Researcher: The target is a peptidylprolyl isomerase from Maribacter, and the binder is a 94-residue minibinder.

Target sequence: MKQLILLFGLLLTVQVSTANVTFQDGDGVIKAKAKELTKKYKAELGLDEAQTAKFETIVANYMMKKSKAKGANISDGDKAVMIKQLSIQESEDIEDVLSKSQYKKYLKAKMKLQP

Starting binder: SEEFVQRILTIFRRLLQLADTEKETRRTVRRFKRLVRRLSDDPELVAALDRLFDNESFVAFMKRPPRPNDRFSLAEFERFLRENGLEAELELFR

Computed backbone of the complex, before any changes:
Amino acid sequence: MKQLILLFGLLLTVQVSTANVTFQDGDGVIKAKAKELTKKYKAELGLDEAQTAKFETIVANYMMKKSKAKGANISDGDKAVMIKQLSIQESEDIEDVLSKSQYKKYLKAKMKLQP
Amino acid sequence: SEEFVQRILTIFRRLLQLADTEKETRRTVRRFKRLVRRLSDDPELVAALDRLFDNESFVAFMKRPPRPNDRFSLAEFERFLRENGLEAELELFR
């Protein structure tokens, strides 16, 4: 039990300074990837222009967060948990933008477009 | 269980620091409460972590970026727990 509090304190100090610096140079690449992915979903789901813009913003945001997670100096298992949680949150944000029928199509398309 | 709590809080903190909105913060809290319930069969530990995750001051504390050379001290963590009424949780985490 004493080890838990010491490890907890030590573990919480490791994390932050590396992740926030790394991704400023990559924003253009992520935005381009998000735009291309959004074009595929627009065609698959029949998105209107307002939905397309909101969808692209959400996808770009989560691509950036997933990129930061992949660059973290932690175990691959912990990265996988982080990325899974980010994917779930992305889908929840996407659900707010889509109709019910579009969202069902999104969940199916996601398995092939974002494996 | 010591490694379990350590891993859960590490991942939780990293996800909280990526959250840009209160909506994203609340989702992270909700998802981690569910994750802990799925992965642990210790009801006292689950209840302690639920209380910790529901504590807004703890969530705010976890979202703080560390300063350069900022080592999270046991004393600061214990003081945080006392000031926020989480002393029972401190005993469970020891």
């Amino acid at each position: 039990m004493k080890q838990l509090i010491l490890l907890f304190g030590l573990l919480l100090t490791v994390q932050v300074s590396t992740a926030n610096v790394t991704f400023q140079d990559g924003d253009g690449v992520i935005k381009a990837k998000a735009k291309e992915l959004t074009k595929k979903y627009k065609a698959e789901l029949g998105l209107d222009e307002a939905q397309t813009a909101k969808f692209e913003t959400i996808v770009a945001n989560y691509m950036m967060k997933k990129s930061k997670a992949k660059g973290a100096n932690i175990s691959d298992g912990d990265k996988a948990v982080m990325i899974k949680q980010l994917s779930i949150q992305e889908s929840e944000d996407i659900e707010d933008v889509l109709s019910k029928s579009q969202y069902k199509k999104y969940l199916k398309a996601k398995m092939k477009l974002q494996p | 269980s010591e490694e379990f709590v350590q891993r859960i809080l590490t991942i939780f903190r990293r996800l909280l620091q990526l959250a840009d909105t209160e909506k994203e913060t609340r989702r992270t809290v909700r998802r981690f409460k569910r994750l802990v319930r799925r992965l642990s069969d210790d009801p006292e530990l689950v209840a302690a972590l639920d209380r910790l995750f529901d504590n807004e001051s703890f969530v705010a504390f976890m979202k703080r970026p560390p300063r350069p050379n900022d080592r999270f001290s046991l004393a600061e963590f214990e003081r945080f727990l006392r000031e926020n009424g989480l002393e029972a949780e401190l005993e469970l985490f020891r």

How does the starting design sit?

Modeller: All the structures and changes in binding here come from computation, not measurement. Binder I11, L15 and L18 in helix 1 lie against a patch that includes target K68, V81, M82 and L86. In helix 2, binder K23, R27, R30 and R31 form salt bridges with the target's acidic E92, D93 and D96. Binder D20 and E24 pair with target K65, while several binder leucines and phenylalanines cover the target's hydrophobic N-terminal helix.

Researcher: What does mutating the binder with R27->S + F58->A do?

Modeller: It gives a predicted loss, so the starting design stays. R27 bridges to target E92, D93 and D96, whereas serine only grazes target Q89. Alanine gives up the contact F58 makes with target F8. Either shortening could be responsible.

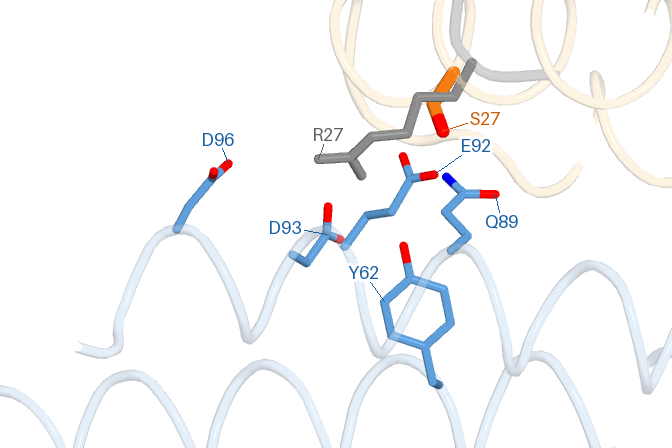
R27->S near target Q89, E92, D93 and D96, with the old side chain gray, the new one orange and target residues blue. The close-ups each come from a single predicted structure, whose polar contacts are dashed; a bond that most other predictions lack is treated as absent in the text.

Researcher: And R14->A + L92->A?

Modeller: This is predicted to bind more tightly and becomes the best design so far. Position 14 in helix 1 touches target M82 before and after, and binder position 92 has no lasting contact either way. A small nonpolar group may suit that methionine better than a charged one, but the binder also shifts, and neither mutation is tested alone.

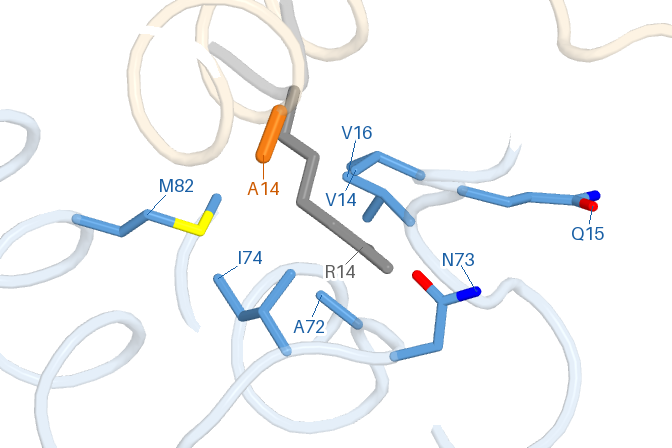
R14->A beside target V14, V16, I74 and M82.

Researcher: With those alanines carried forward, what about S73->W + L90->W?

Modeller: Predicted binding is about the same, so neither is kept. Loop position 73 still touches target L12. In helix 6, W90 retains target L4 and F8 but loses I5, so the extra bulk appears to add little.

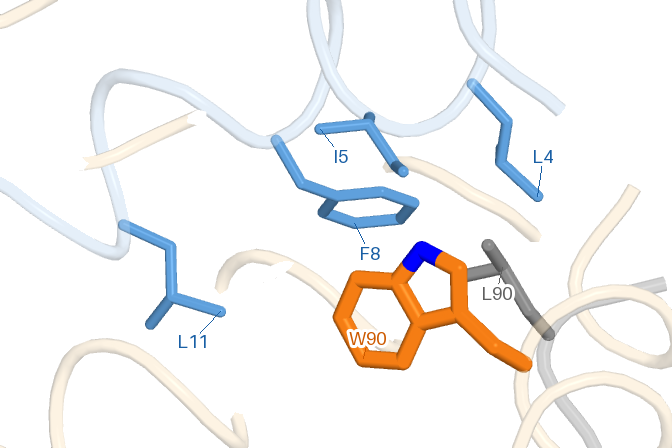
L90->W near target L4, I5 and F8.

Researcher: How does E2->Q + L18->Q fare?

Modeller: The modelled interaction gets weaker. Q2 loses the glutamate's contacts with target L4 and L7. L18 nestles among target V16, K65, K68 and L86; glutamine adds a hydrogen bond to K65 and reaches M82, but leaves the other three. That pocket may prefer a hydrophobic side chain, though position 2 could contribute.

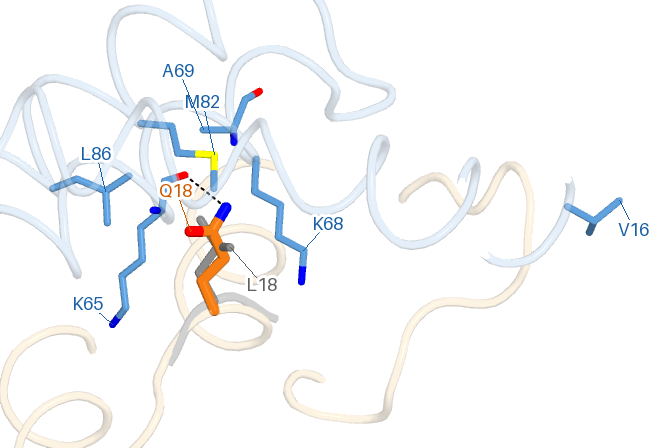
L18->Q among target V16, K65, K68, M82 and L86.

Researcher: What about L9->P + E91->L?

Modeller: That is a large predicted loss. L9 rests on target L11, and proline touches L7 and F8 as well, while position 91 loses only a faint contact with target L4. The contacts explain little. Proline lacks the backbone hydrogen a helix needs, so it may distort helix 1.

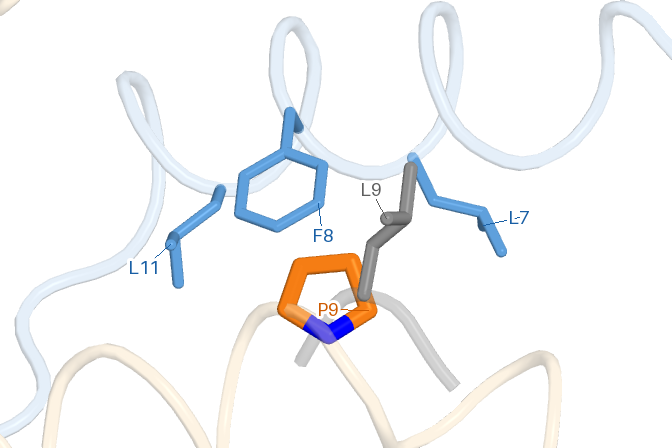
L9->P beside target L7, F8 and L11.

Researcher: And I11->L + R27->L?

Modeller: It is predicted to bind far more weakly, with no reliable placement on the target. In the best design so far, I11 fits against target D78, V81 and M82, and R27 pairs with target E92 and D93. Leucine cannot form those salt bridges, and the altered branching at 11 may matter too.

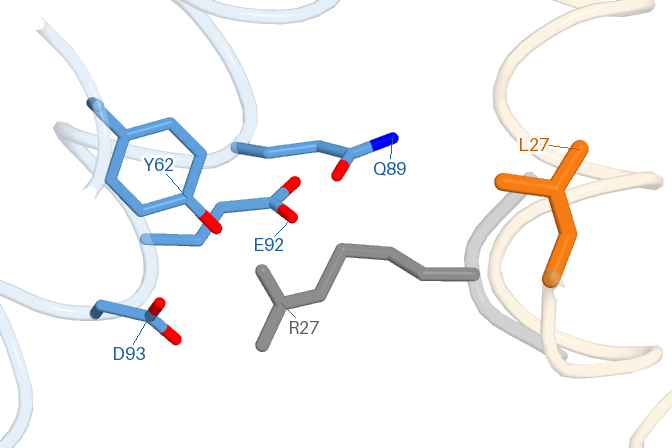
R27->L laid onto the earlier design's pose, near target Q89, E92 and D93.

Researcher: What happens with L15->Q + L74->E?

Modeller: The modelled interaction hardly changes. Q15 keeps target L86 but loses M82 and Q85, and E74 in helix 5 keeps target I5 but loses L6. The binder shifts, and new contacts, including a salt bridge from R30 to target E92, may compensate.

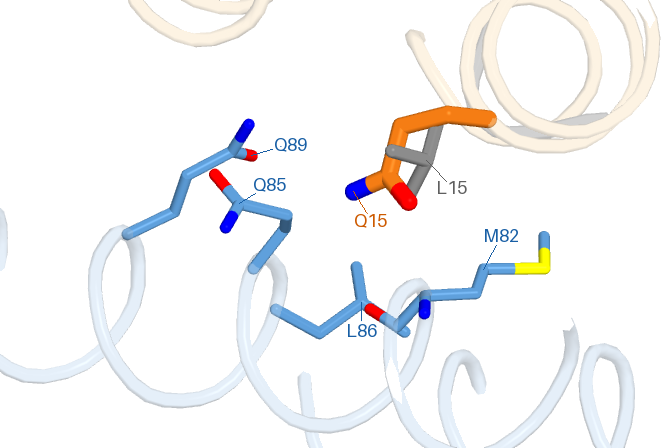
L15->Q near target M82, Q85 and L86.

Researcher: And E2->V + L18->P?

Modeller: Predicted binding falls sharply, and the new contacts cannot be placed with confidence. Beforehand, E2 touches target L4 and L7, while L18 fills its pocket and makes a backbone hydrogen bond to target K65. Proline could spoil both that packing and the helix, although its effect is not isolated.

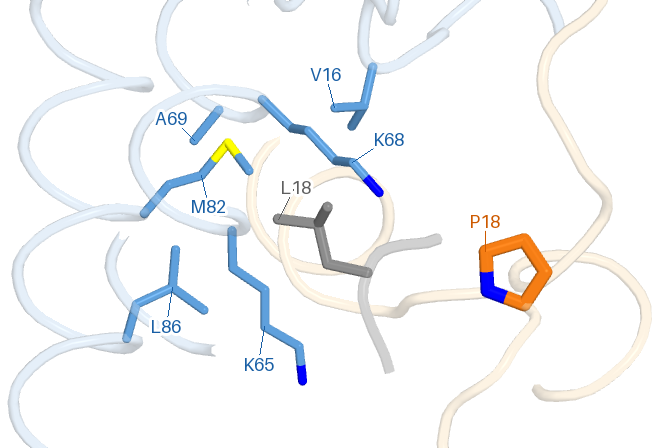
L18->P laid onto the earlier design's pose, among target V16, K65, K68 and L86.

Researcher: What does K23->N + M62->K give?

Modeller: A large predicted loss, again without a trustworthy arrangement. Asparagine cannot keep the salt bridge from K23 to target D96. M62 in helix 4 has no lasting target contact, so a charge there might instead disturb the binder's own fold.

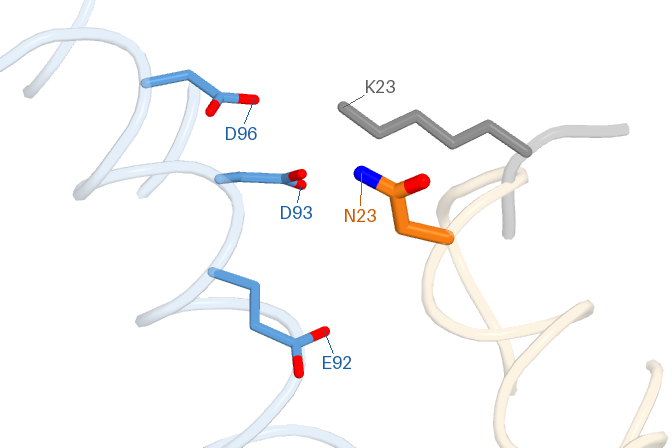
K23->N laid onto the earlier design's pose, near target E92, D93 and D96.

Researcher: How about R31->N + F93->L?

Modeller: The modelled interaction gets stronger, making this the best design so far. Position 31 trades its salt bridge with target E92 for a hydrogen bond, and its backbone bonds to target Q85. Binder position 93 lets go of target F8. As the binder shifts, E24, R27 and R30 gain polar contacts with target N61, D96 and E92, respectively. The shorter asparagine may let helix 2 settle better, though the credit belongs to the pair.

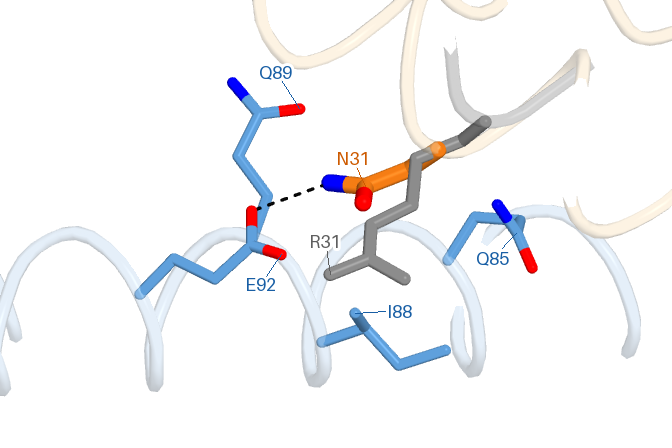
R31->N near target Q85, I88, Q89 and E92.

Researcher: Building on that design, what about N31->K + P65->Y?

Modeller: It is predicted to bind much more weakly. Lysine replaces the hydrogen bonds of N31 with a salt bridge to target E92, and the loop tyrosine brushes target L11 where proline has no steady partner. Binder R27 loses its bridge to target D96, so a long cation at 31 may unsettle its neighbours.

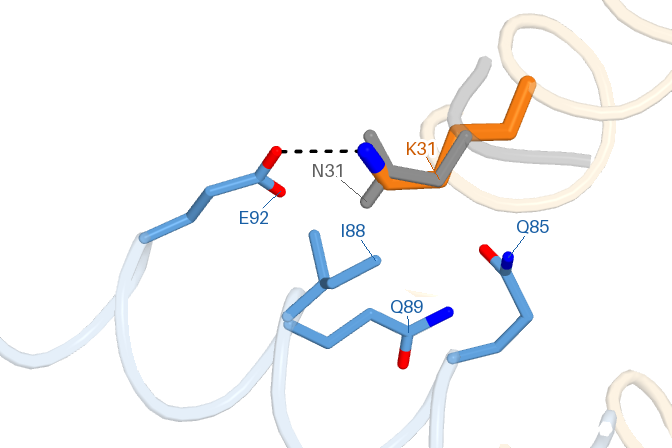
N31->K near target Q85, I88, Q89 and E92.

Researcher: And Q6->R + D70->E?

Modeller: There is no clear predicted change. Q6 in helix 1 only skims target L7, while arginine reaches L10, apparently to little benefit. Loop position 70 stays free of the target.

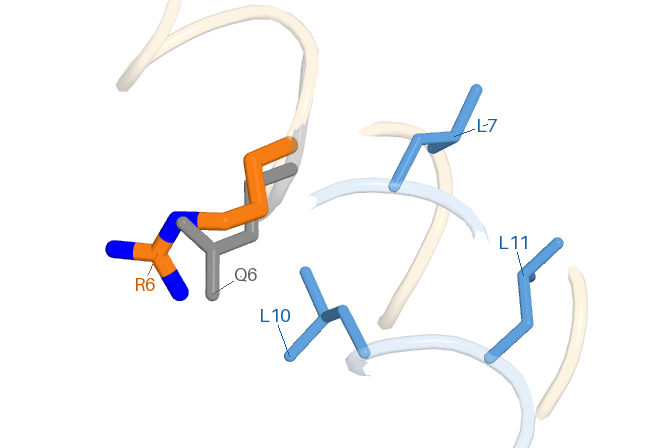
Q6->R beside target L7, L10 and L11.

Researcher: What does R34->K + R38->S do?

Modeller: Predicted binding holds steady. In helix 2, position 34 loses a marginal contact with target E92, and 38 has no steady contact either way. The backbone bond from binder N31 to target Q85 also disappears, suggesting it is dispensable.

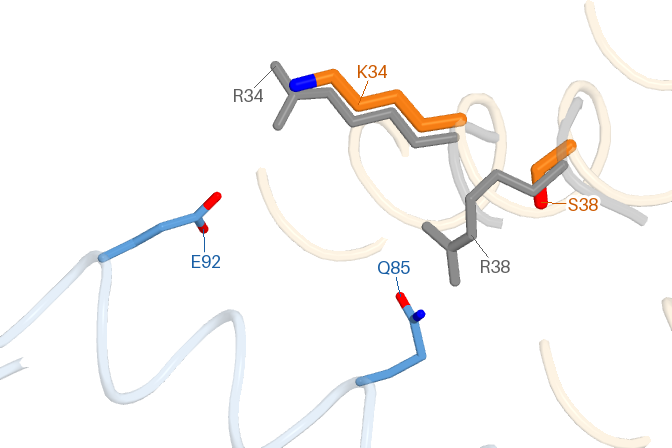
R34->K + R38->S with target Q85 and E92.

Researcher: And F32->A + D70->E?

Modeller: The modelled strength is much the same. Position 32 in helix 2 only grazes target Q85, with or without its ring. E70 now touches target L12, with no evident net benefit.

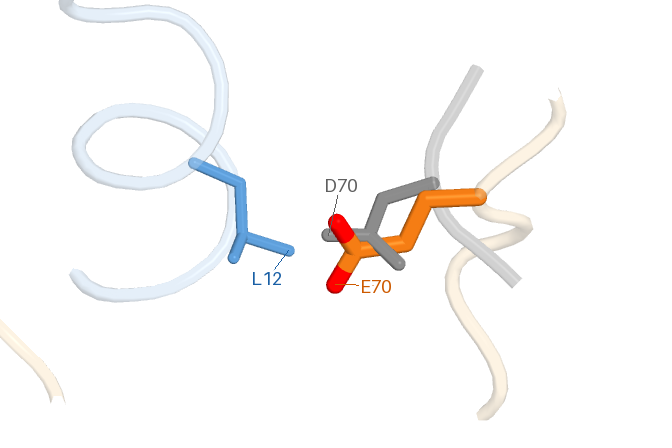
D70->E beside target L12.

Researcher: How does T10->V + P65->Q compare?

Modeller: It is predicted to bind about equally well. T10 in helix 1 lies against target V14 and I74, whereas valine just brushes I74 as the binder shifts. Position 65 remains unengaged. Why the lost contacts cost so little is unclear.

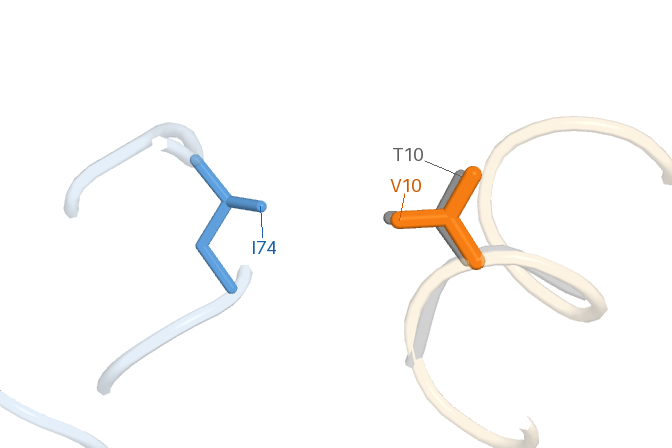
T10->V near target I74, with the old binder laid onto the new pose.

Researcher: What about Q17->Y + N31->Q?

Modeller: That brings a predicted loss. Tyrosine gives up the hydrogen bond from Q17 in helix 1 to the backbone of target V16. Q31 bonds to target Q85 and Q89 but leaves E92, and binder E24 and R27 lose target N61 and D96. This fits a preference for a short side chain at 31, but the tyrosine could equally be responsible.

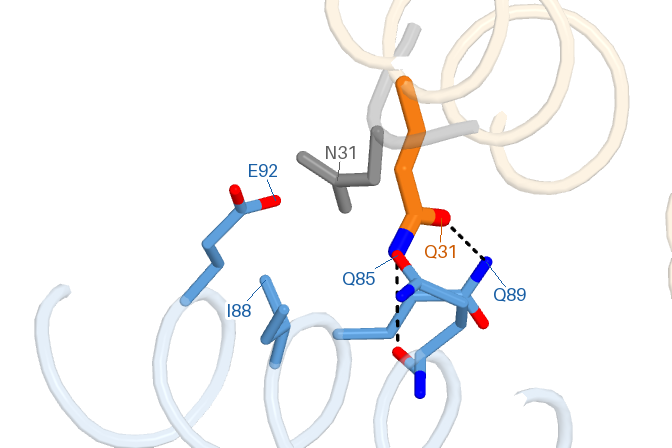
N31->Q near target Q85, Q89 and E92.

Researcher: And K23->N + F61->Y?

Modeller: Predicted binding is essentially unchanged. N23 loses the bridge to target D96 and only skims D93, while Y61 in helix 4 drops faint contacts with target F8 and L12. This points to M62->K as the likelier cause of the earlier loss with K23->N, although the surrounding design differs.

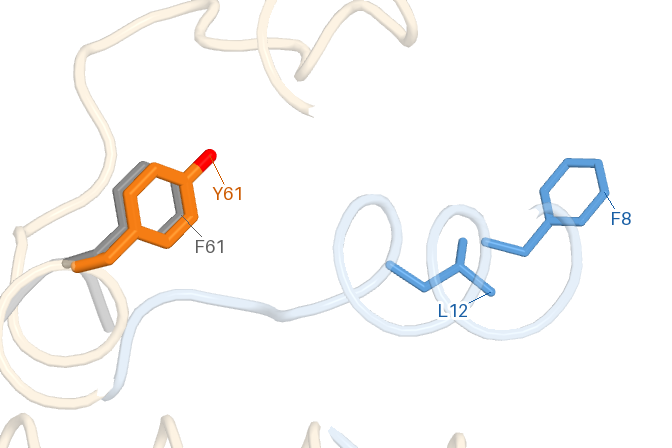
F61->Y near target F8 and L12.

Researcher: What happens with Q6->R + R71->P?

Modeller: The modelled interaction stays about level. R6 lies along target L7 and L10, where glutamine hardly reaches, and loop position 71 picks up a light touch on target L12. Both appear peripheral.

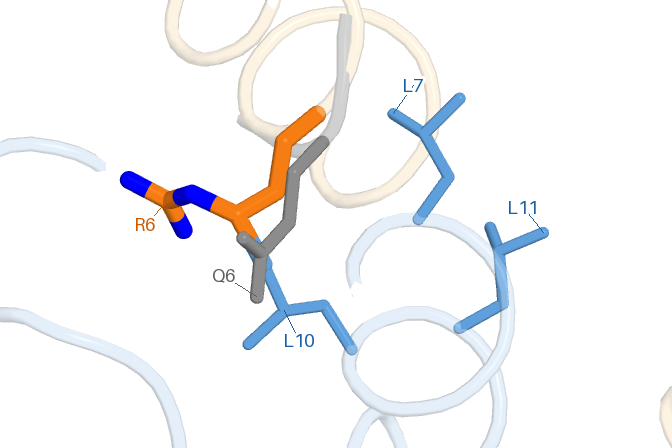
Q6->R with target L7, L10 and L11.

Researcher: And Q6->R + F32->A?

Modeller: Neither a gain nor a loss is predicted. Arginine again reaches target L10, and A32 grazes target Q85 as phenylalanine does, consistent with both positions being tolerant.

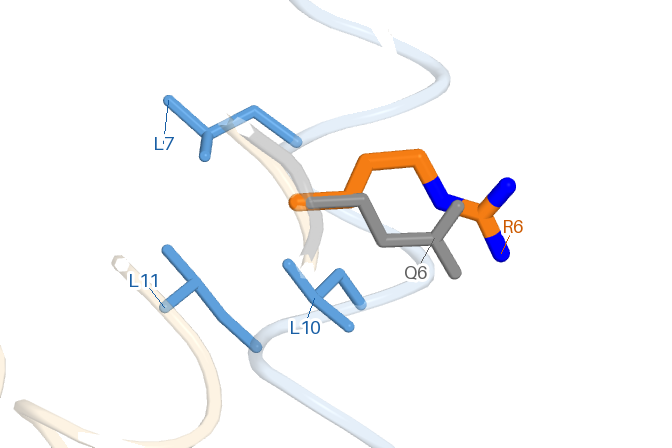
Q6->R near target L7, L10 and L11.

Researcher: Which design is best overall?

Modeller: The one carrying R14->A + R31->N + L92->A + F93->L, which is predicted to bind far more tightly than the start and has a confidently modelled interface.

Final binder: SEEFVQRILTIFRALLQLADTEKETRRTVRNFKRLVRRLSDDPELVAALDRLFDNESFVAFMKRPPRPNDRFSLAEFERFLRENGLEAELEALR

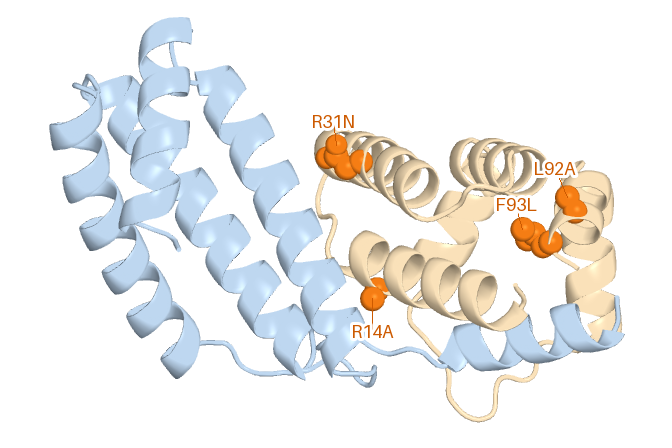
The whole final complex, with the target pale blue, the binder pale orange and side chains that differ from the start as orange spheres.

Researcher: What does this target want from a binder?

Modeller: The predictions favor a nonpolar face on helix 1, with binder I11, A14, L15 and L18 against the patch around target V81, M82 and L86, though 15 tolerates glutamine. Beside it they favor complementary charges: binder D20 and E24 at target K65, and binder R27 and R30 at target E92, D93 and D96, with a short, polar asparagine at 31. Hydrophobic binder L9, L74, F77 and L90 cover the target's N-terminal helix, where extra bulk brings no predicted gain.

Because the mutations come in pairs, these preferences are inferences. The predictions argue against proline in helix 1, a polar residue at 18, removing the charge at 27, lengthening the side chain at 31 and, probably, putting a charge at 62.